# Substitutions in a minibinder against Thauera barstar

The binder covered an acidic, partly aromatic surface of barstar, the barnase inhibitor, from Thauera. That surface combined helices rich in aspartate and glutamate with loops carrying proline and tryptophan.

Target sequence: MSQAPQAPAAPPLQPHRIDLAGCTDKAELLARIARTLRFPDWFGHNWDALSDCLCDLSWLPADAYRLEFLHAEALRTAAPETLATLCEILDETGDFWRAEGVGFGHAFIPALPEAPAGAPR

The starting binder had 64 residues and three helices: DRFRRTLRFYRETIRSLVLAGDPDAPRVLRILGLEKAALFQEYRRRTGRSRDGREERARRAAAA

Structure prediction before any mutation:
């Protein structure tokens, strides 16, 4: 009795977990990311600097990267545009690494609620 | 392109020192950090990808 062929599962990544519990603004968000990923001393603590460091990561050599953002509820409530900008940067970073042949992914734990398009304010 | 090739060279240099446990890795990371910052600034200028510049102009416009 032959067994059906199955694609091998990719090995699990060791994710970098960024704890956002109680985080309510851009400065604290950037500080927590920098701490978790051990950004260098020259990190400028702004969006452009975040993108540069995420597209570098030479101090964290790996074949693929995965970031898990824990408990983003306070940030989503207090600074929803800050969270949106973070997600844009994470998506752009993934595209950058894909062109390098390196996996870069992210997730929110728990998952972010899906906001309806055009929801009234 | 030249930006990606240069960045890969810097990354591979630092990666090699880190994986070897070389005691100079933190110093080299700091020195090459200045070169990488210049490289990324040029990339942003060429591609128009500055987010902090847009955010600052929006704050100034709202304050006026």
């Amino acid at each position: 009795m032959s067994q059906a062929p199955q694609a091998p599962a990719a090995p699990p990544l060791q994710p970098h977990r960024i704890d956002l519990a109680g985080c309510t603004d851009k400065a604290e968000l950037l500080a927590r990311i920098a701490r978790t990923l051990r950004f260098p001393d020259w990190f400028g603590h702004n969006w452009d600097a975040l993108s540069d460091c995420l597209c570098d990561l030479s101090w964290l050599p790996a074949d693929a990267y995965r970031l898990e953002f824990l408990h983003a509820e306070a940030l989503r409530t207090a600074a929803p545009e800050t969270l949106a900008t973070l997600c844009e940067i994470l998506d752009e970073t993934g595209d950058f690494w894909r062109a390098e042949g390196v996996g870069f992914g992210h997730a929110f734990i728990p998952a972010l609620p899906e906001a309806p398009a055009g929801a009234p304010r | 392109d030249r930006f990606r090739r240069t960045l890969r060279f810097y990354r591979e240099t630092i990666r090699s020192l880190v994986l070897a446990g070389d005691p100079d890795a933190p110093r080299v990371l700091r020195i090459l950090g200045l070169e990488k910052a210049a490289l990324f600034q040029e990339y942003r200028r060429r591609t128009g990808r500055s987010r902090d510049g847009r955010e600052e102009r929006a704050r100034r416009a709202a304050a006026a």

Binder helix 1 ran from target F96 and E100 to P61, helix 2 crossed target D56 and D52, and helix 3 lay near target W47. All structures and binding effects described here were predicted by computation, not measured. Each mutant was compared with the template, meaning the best design up to that point. Substitutions always refer to the binder.

## 1. D52G

Binder D52, in helix 3, formed a salt bridge with target K26, lay against N46 and W47, and hydrogen bonded to the backbone of W47 and D48. Replacing it with glycine was predicted to be neutral. G52 made no lasting contact, and binder E55 lost its hydrogen bond to target W47. The aspartate had also sat near the like charge of target D48, so relief of that repulsion may have offset the losses.

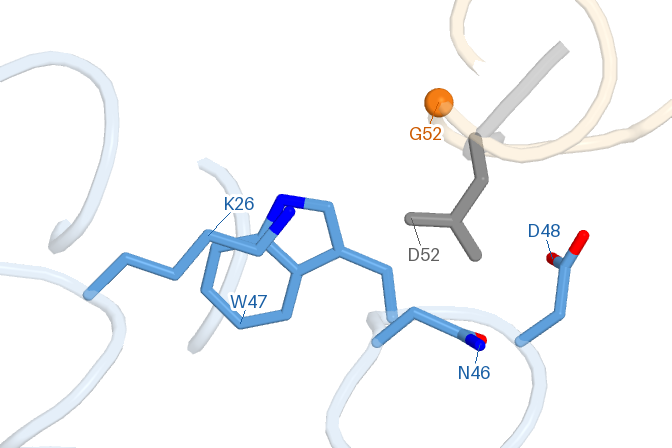
D52G near target K26, N46, W47 and D48, with the old side chain gray, the new one orange and target residues blue. Here and below, any dashes link polar atoms that lie close in one sampled model; the text goes by what most predictions agree on, which may be fewer bonds.

## 2. R49N

Binder R49, in the loop before helix 3, had no steady contact with the target. The asparagine mutant ranked level with the template. N49 also stayed clear of barstar, which probably explains the indifference.

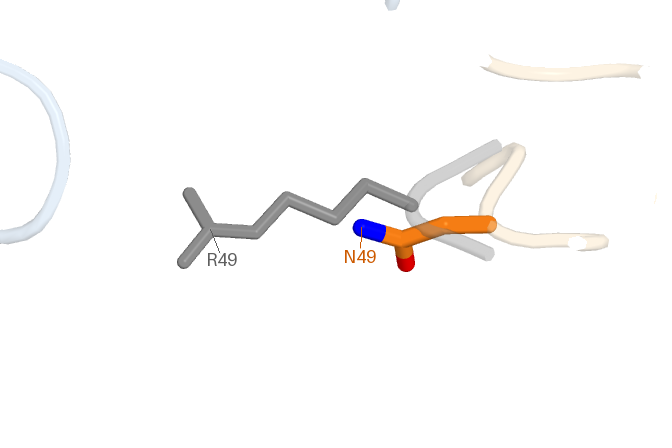
R49N, with no target residue close enough to be drawn.

## 3. R4W and R15D

In helix 1, R4 rested on target F96 and paired with E100, while R15 lay against target P61. Predicted affinity fell for the double mutant. It could not be placed on barstar with confidence, so its contacts are unknown. Trading two positive charges for an aromatic and an acid plausibly suited this acidic surface poorly, but the effects were not separated.

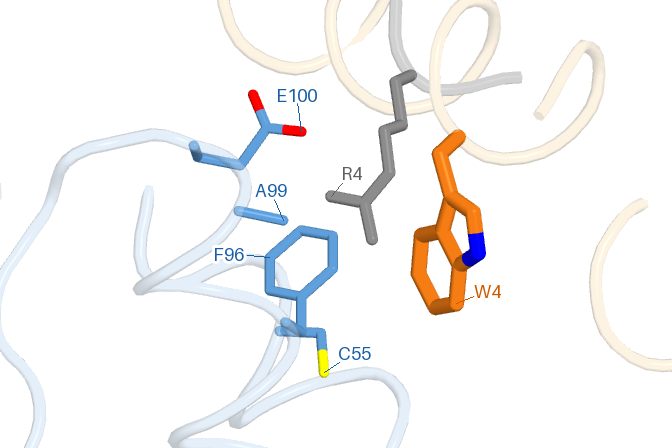
R4W with target C55, F96, A99 and E100.

## 4. R11G and K36P

R11, in helix 1, touched target D56, S58 and W97 and formed a salt bridge with E100. K36, in helix 2, paired with target D56 and hydrogen bonded to S58. This mutant scored far below the template and had no reliable binding position. Glycine removes a well-connected side chain and proline disrupts a helical backbone, so either could have been responsible.

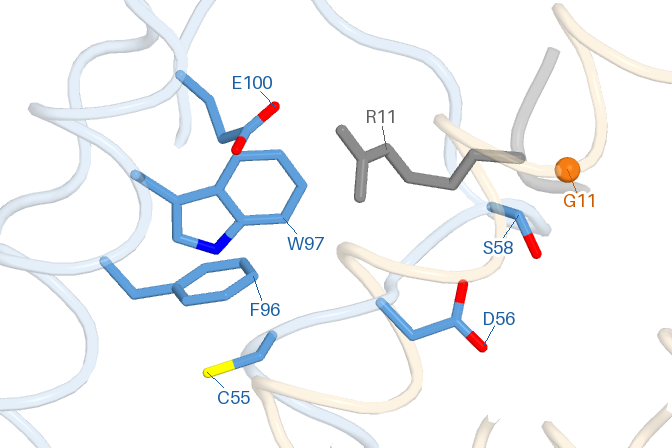
R11G laid onto the template's pose, with target C55, D56, S58, F96, W97 and E100.

## 5. L7M

L7, in helix 1, leaned on target F96. Methionine left predicted affinity essentially unchanged. M7 did not hold a contact with the ring, suggesting that the leucine's packing contributed little.

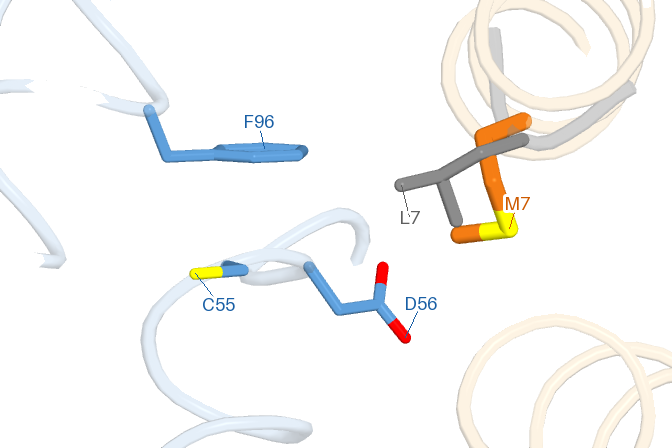
L7M with target C55, D56 and F96.

## 6. R44K and S50N

R44, in helix 2, formed salt bridges with target D48 and D52, and the loop residue S50 hydrogen bonded to D48. Together the substitutions were predicted to be neutral. K44 still lay against D48 but lost both bridges, and N50 only grazed it. Compensation may have come from binder R49, which now paired with target D52, and binder R15, which reached target S58 and Y65.

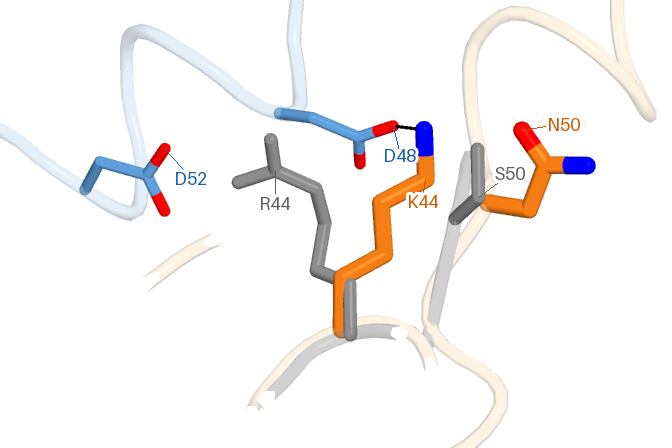
R44K and S50N with target D48 and D52.

## 7. R30V and S50M

R30, in helix 2, only brushed target W42, while S50 had its hydrogen bond to target D48. The mutant scored about even with the template. V30 remained marginal, M50 gave up the hydrogen bond, and binder D52 gained a backbone hydrogen bond with target D48. Again the serine's interaction looked dispensable.

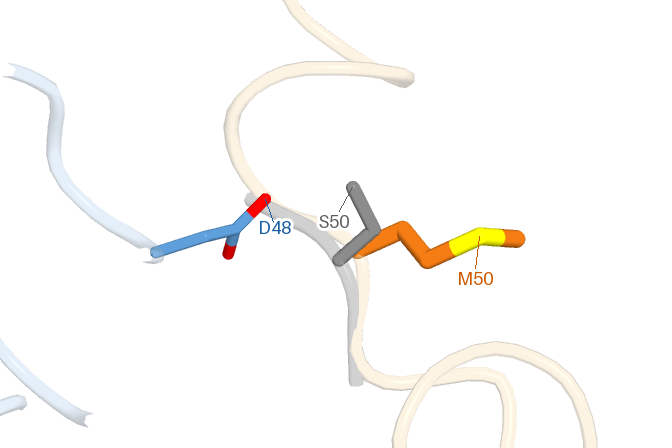
S50M with target D48.

## 8. K36M and Y43E

Both positions lie in helix 2, where K36 bonded to target D56 and S58, and Y43 had no steady target contact. Predicted affinity rose, and this mutant became the template.

M36 kept the packing against D56 without the polar bonds, and E43 stayed off the target. Elsewhere, binder R30 gained a salt bridge with target D41, binder L34 met target W42, and binder E55 settled against target K26, although binder R11 stopped packing on D56. Helix 2 may have seated better against the target loop, but neither substitution can be credited alone.

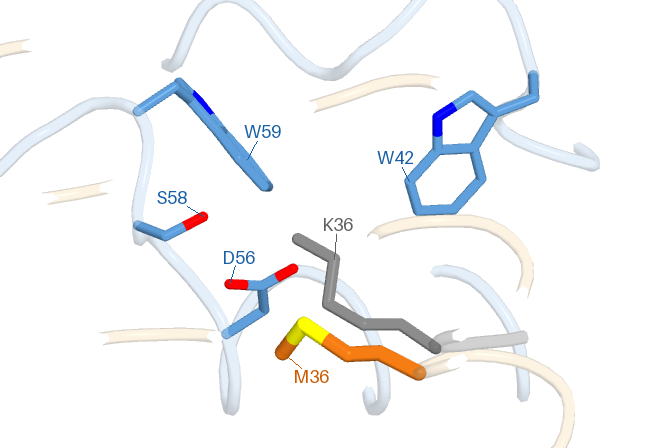
K36M with target W42, D56, S58 and W59.

## 9. I14V and L29Q

I14, in helix 1, touched target S58, and L29, in helix 2, now lay against target P40 and W59. The mutant ranked far better, and both substitutions were carried forward.

V14 kept S58 and Q29 kept W59, while binder E55 lost its packing against target K26 and W47. These contacts do not explain so large a gain. A smaller residue at 14 or a more polar one at 29 may have fitted this part of barstar more comfortably.

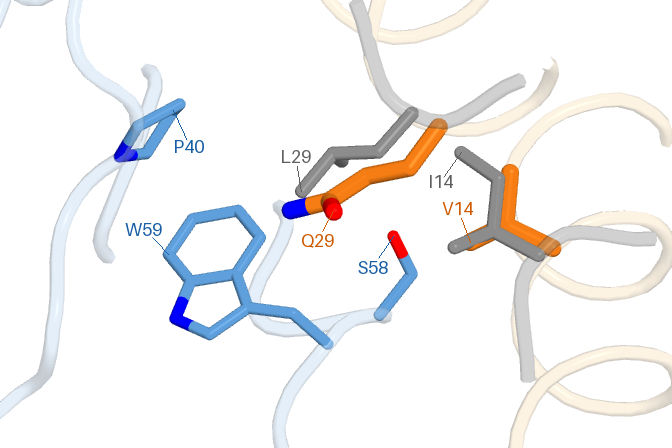
L29Q and I14V with target P40, S58 and W59.

## 10. R11Q and G33M

R11 still touched target S58 and W97 and paired with E100, while G33, in helix 2, barely reached target W42 and D56. The combination was predicted to be strongly deleterious. Q11 hydrogen bonded to the backbone of target C55 and D56 in place of the arginine's contacts, and M33 pressed against P40, W42 and W59. Binder F40 lost a contact it had by then with target F96. The missing charge, crowding at 33, or both could account for the drop.

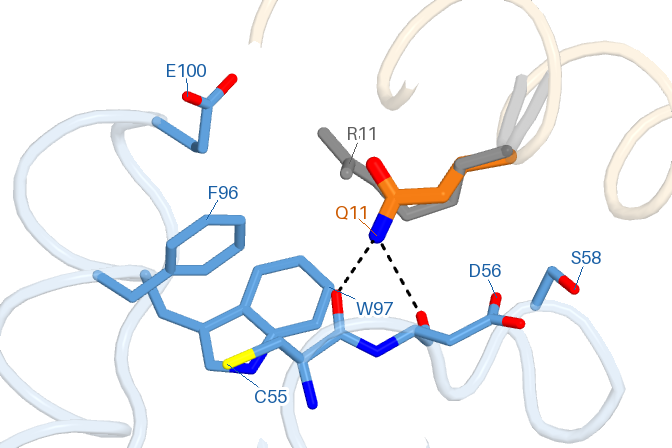
R11Q with target C55, D56, S58, F96, W97 and E100.

## 11. G33I and S50V

G33 sat just at the reach of target W42 and D56, and S50 hydrogen bonded to target D48. Predicted affinity fell sharply. I33 met target P40, W42 and W59, V50 scarcely touched D48, and binder F40 again left F96. Because earlier mutants had tolerated losing the serine, bulk at 33 is the likelier cause. Added hydrophobic contact need not help if it holds a helix away from the surface.

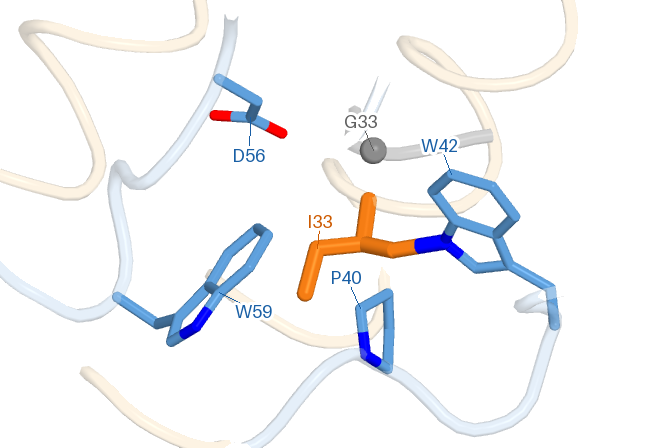
G33I with target P40, W42, D56 and W59.

## 12. V18L and R30S

V18, in helix 1, rested on target P61, and R30 now only skimmed target D41 and W42. This mutant ranked far worse than the template. L18 contacted target W59 instead of P61, and S30 retained only a faint contact with W42. The longer leucine may have fitted the loop badly, though losing a positive charge near D41 could also have mattered.

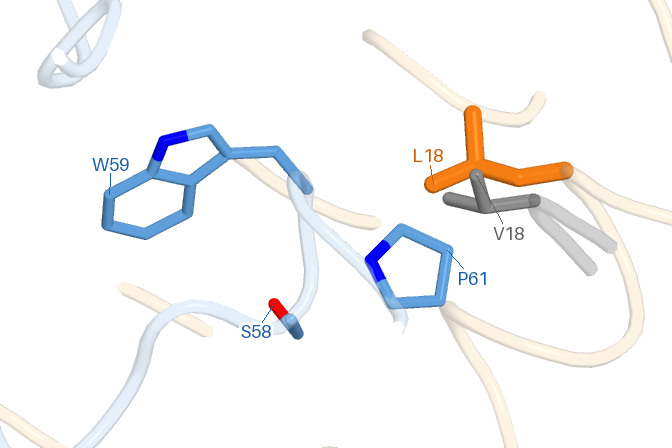
V18L with target S58, W59 and P61.

## 13. G33A and R51S

G33 was barely in contact with target W42 and D56. R51, in helix 3, lay on target W47 and I89, made a backbone hydrogen bond with D48, and formed salt bridges with E88 and E92. The mutant scored below the template.

S51 lost both salt bridges but kept the other contacts. A33 and binder R30 now packed against target W42, and binder E55 against W47, while binder L34 lost W42 and F40 lost F96. The lost charge pairs are a plausible cause, although even a methyl group at 33 may have been intrusive.

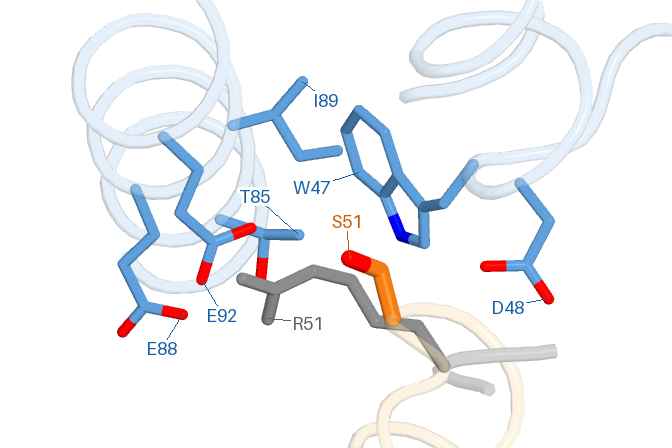
R51S with target W47, D48, T85, E88, I89 and E92.

## 14. R4Y and L19I

In helix 1, R4 contacted target F96 and E100, and L19 touched target P61. Predicted affinity held steady. Y4 kept F96 without the salt bridge and I19 kept P61, so position 4 apparently could accept an uncharged aromatic. Binder F40 lost F96 here too, which argues against that loss alone explaining the drops in other mutants.

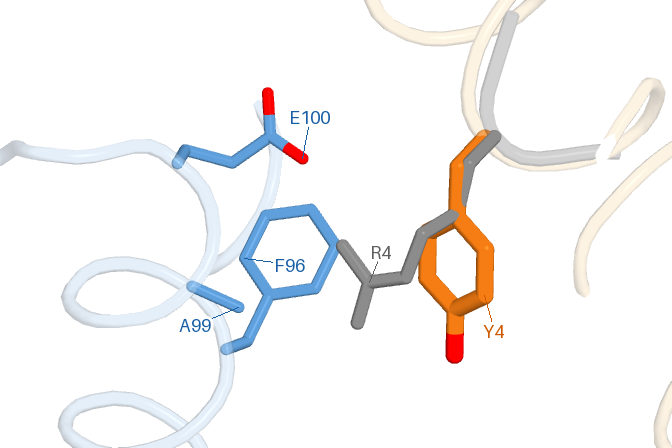
R4Y with target F96, A99 and E100.

## 15. V14I and Q29A

V14 lay against target S58 and Q29 against target W59. Restoring isoleucine at 14 while shortening 29 to alanine was predicted to be highly deleterious. I14 still touched S58, A29 no longer held any target contact, and binder F40 lost F96. This fits a preference for valine at 14, a need for reach at 29, or both.

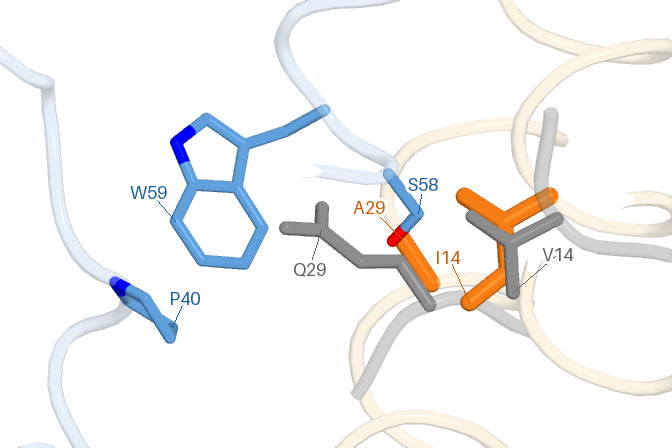
V14I and Q29A with target P40, S58 and W59.

## 16. L34M and M36E

In helix 2, L34 packed against target W42 and M36 against target D56. The mutant ranked worse. M34 lost the tryptophan, E36 put a negative charge beside D56, and binder F40 lost target C55 and F96. Repulsion at 36 is a reasonable explanation, but it was not separated from the lost packing at 34.

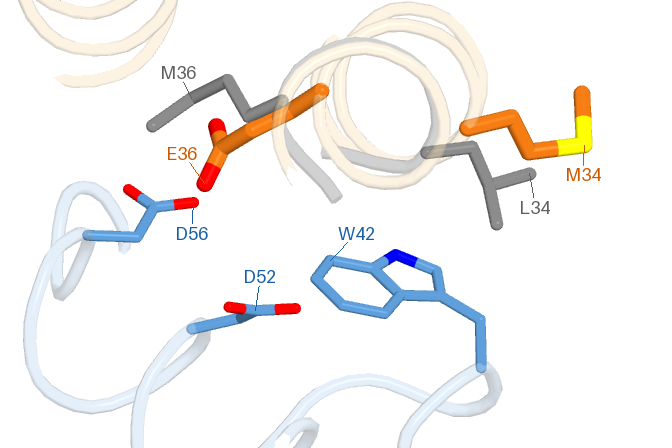
M36E and L34M with target W42, D52 and D56.

## 17. R8M

R8, in helix 1, formed a salt bridge with target E100. With methionine there, predicted affinity fell steeply. M8 still lay against E100 but could not pair with its charge. As this was the only substitution, it gave the clearest evidence for the value of a particular charged side chain.

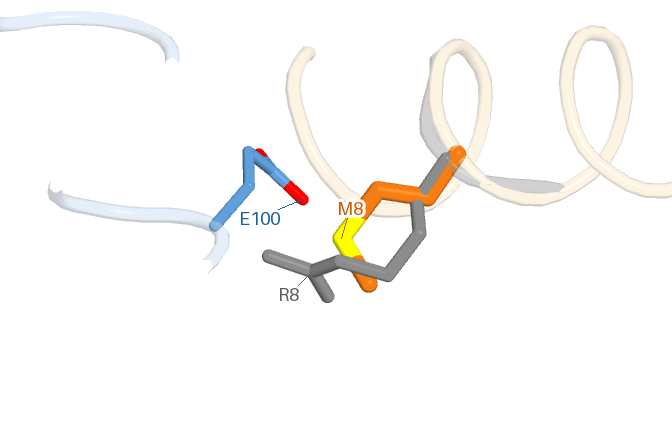
R8M with target E100.

## 18. G53A

G53, in helix 3, had no steady contact with barstar. Alanine was predicted to be beneficial, and the mutant became the template. A53 made no steady contact either, although binder Q29 gained packing against target P40. Alanine favors a helix more than glycine does, so it may have steadied helix 3 next to the contact residues.

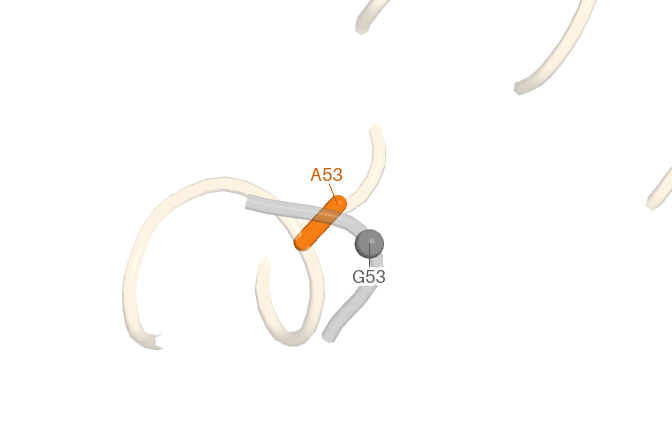
G53A, with no target residue close enough to be drawn.

## 19. Q29E

Q29 now lay against target P40 and W59. The glutamate mutant scored on a par with the template and was not kept. E29 preserved both contacts and added a hydrogen bond to target W42, but came near the like charge of D56. The two effects may have cancelled.

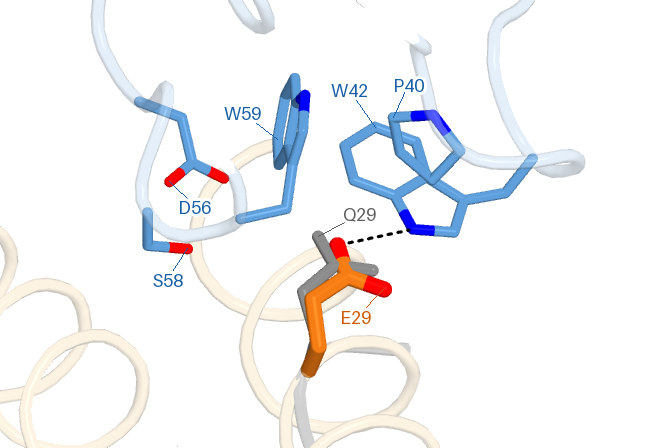
Q29E with target P40, W42, D56, S58 and W59.

## The final design and what barstar favors

The best design was mutant 18, carrying I14V, L29Q, K36M, Y43E and G53A. It ranked far better than the start, with a confidently predicted interface.

Final sequence: DRFRRTLRFYRETVRSLVLAGDPDAPRVQRILGLEMAALFQEERRRTGRSRDAREERARRAAAA

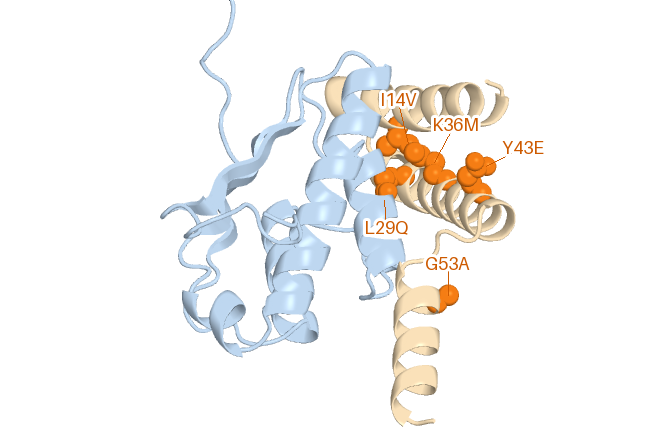
The final complex, with the target pale blue, the binder pale orange and side chains that differ from the start as orange spheres.

The predictions favor positive charge facing target E100, most clearly arginine at binder position 8. They also support keeping R11 there, and R51 against target E88 and E92, although those were only changed alongside other residues. Not every polar contact mattered: mutants lacking those of binder R4, R44, S50 or D52 kept their predicted affinity.

Along the target loops, the predictions favor a close fit with modest side chains: binder V14 at target S58, V18 at P61, and L34 at W42. Position 29 did well with glutamine or glutamate reaching target P40 and W59. Methionine at 36 suited target D56 when combined with E43, and alanine at 53 helped, probably by supporting the helix.

Glycine remains the safest choice at binder position 33, since every mutant with a side chain there scored lower, though each carried a second substitution. With the same caveat, the predictions argue against larger residues at 14 and 18, alanine at 29, an acid at 15, and an acid or proline at 36.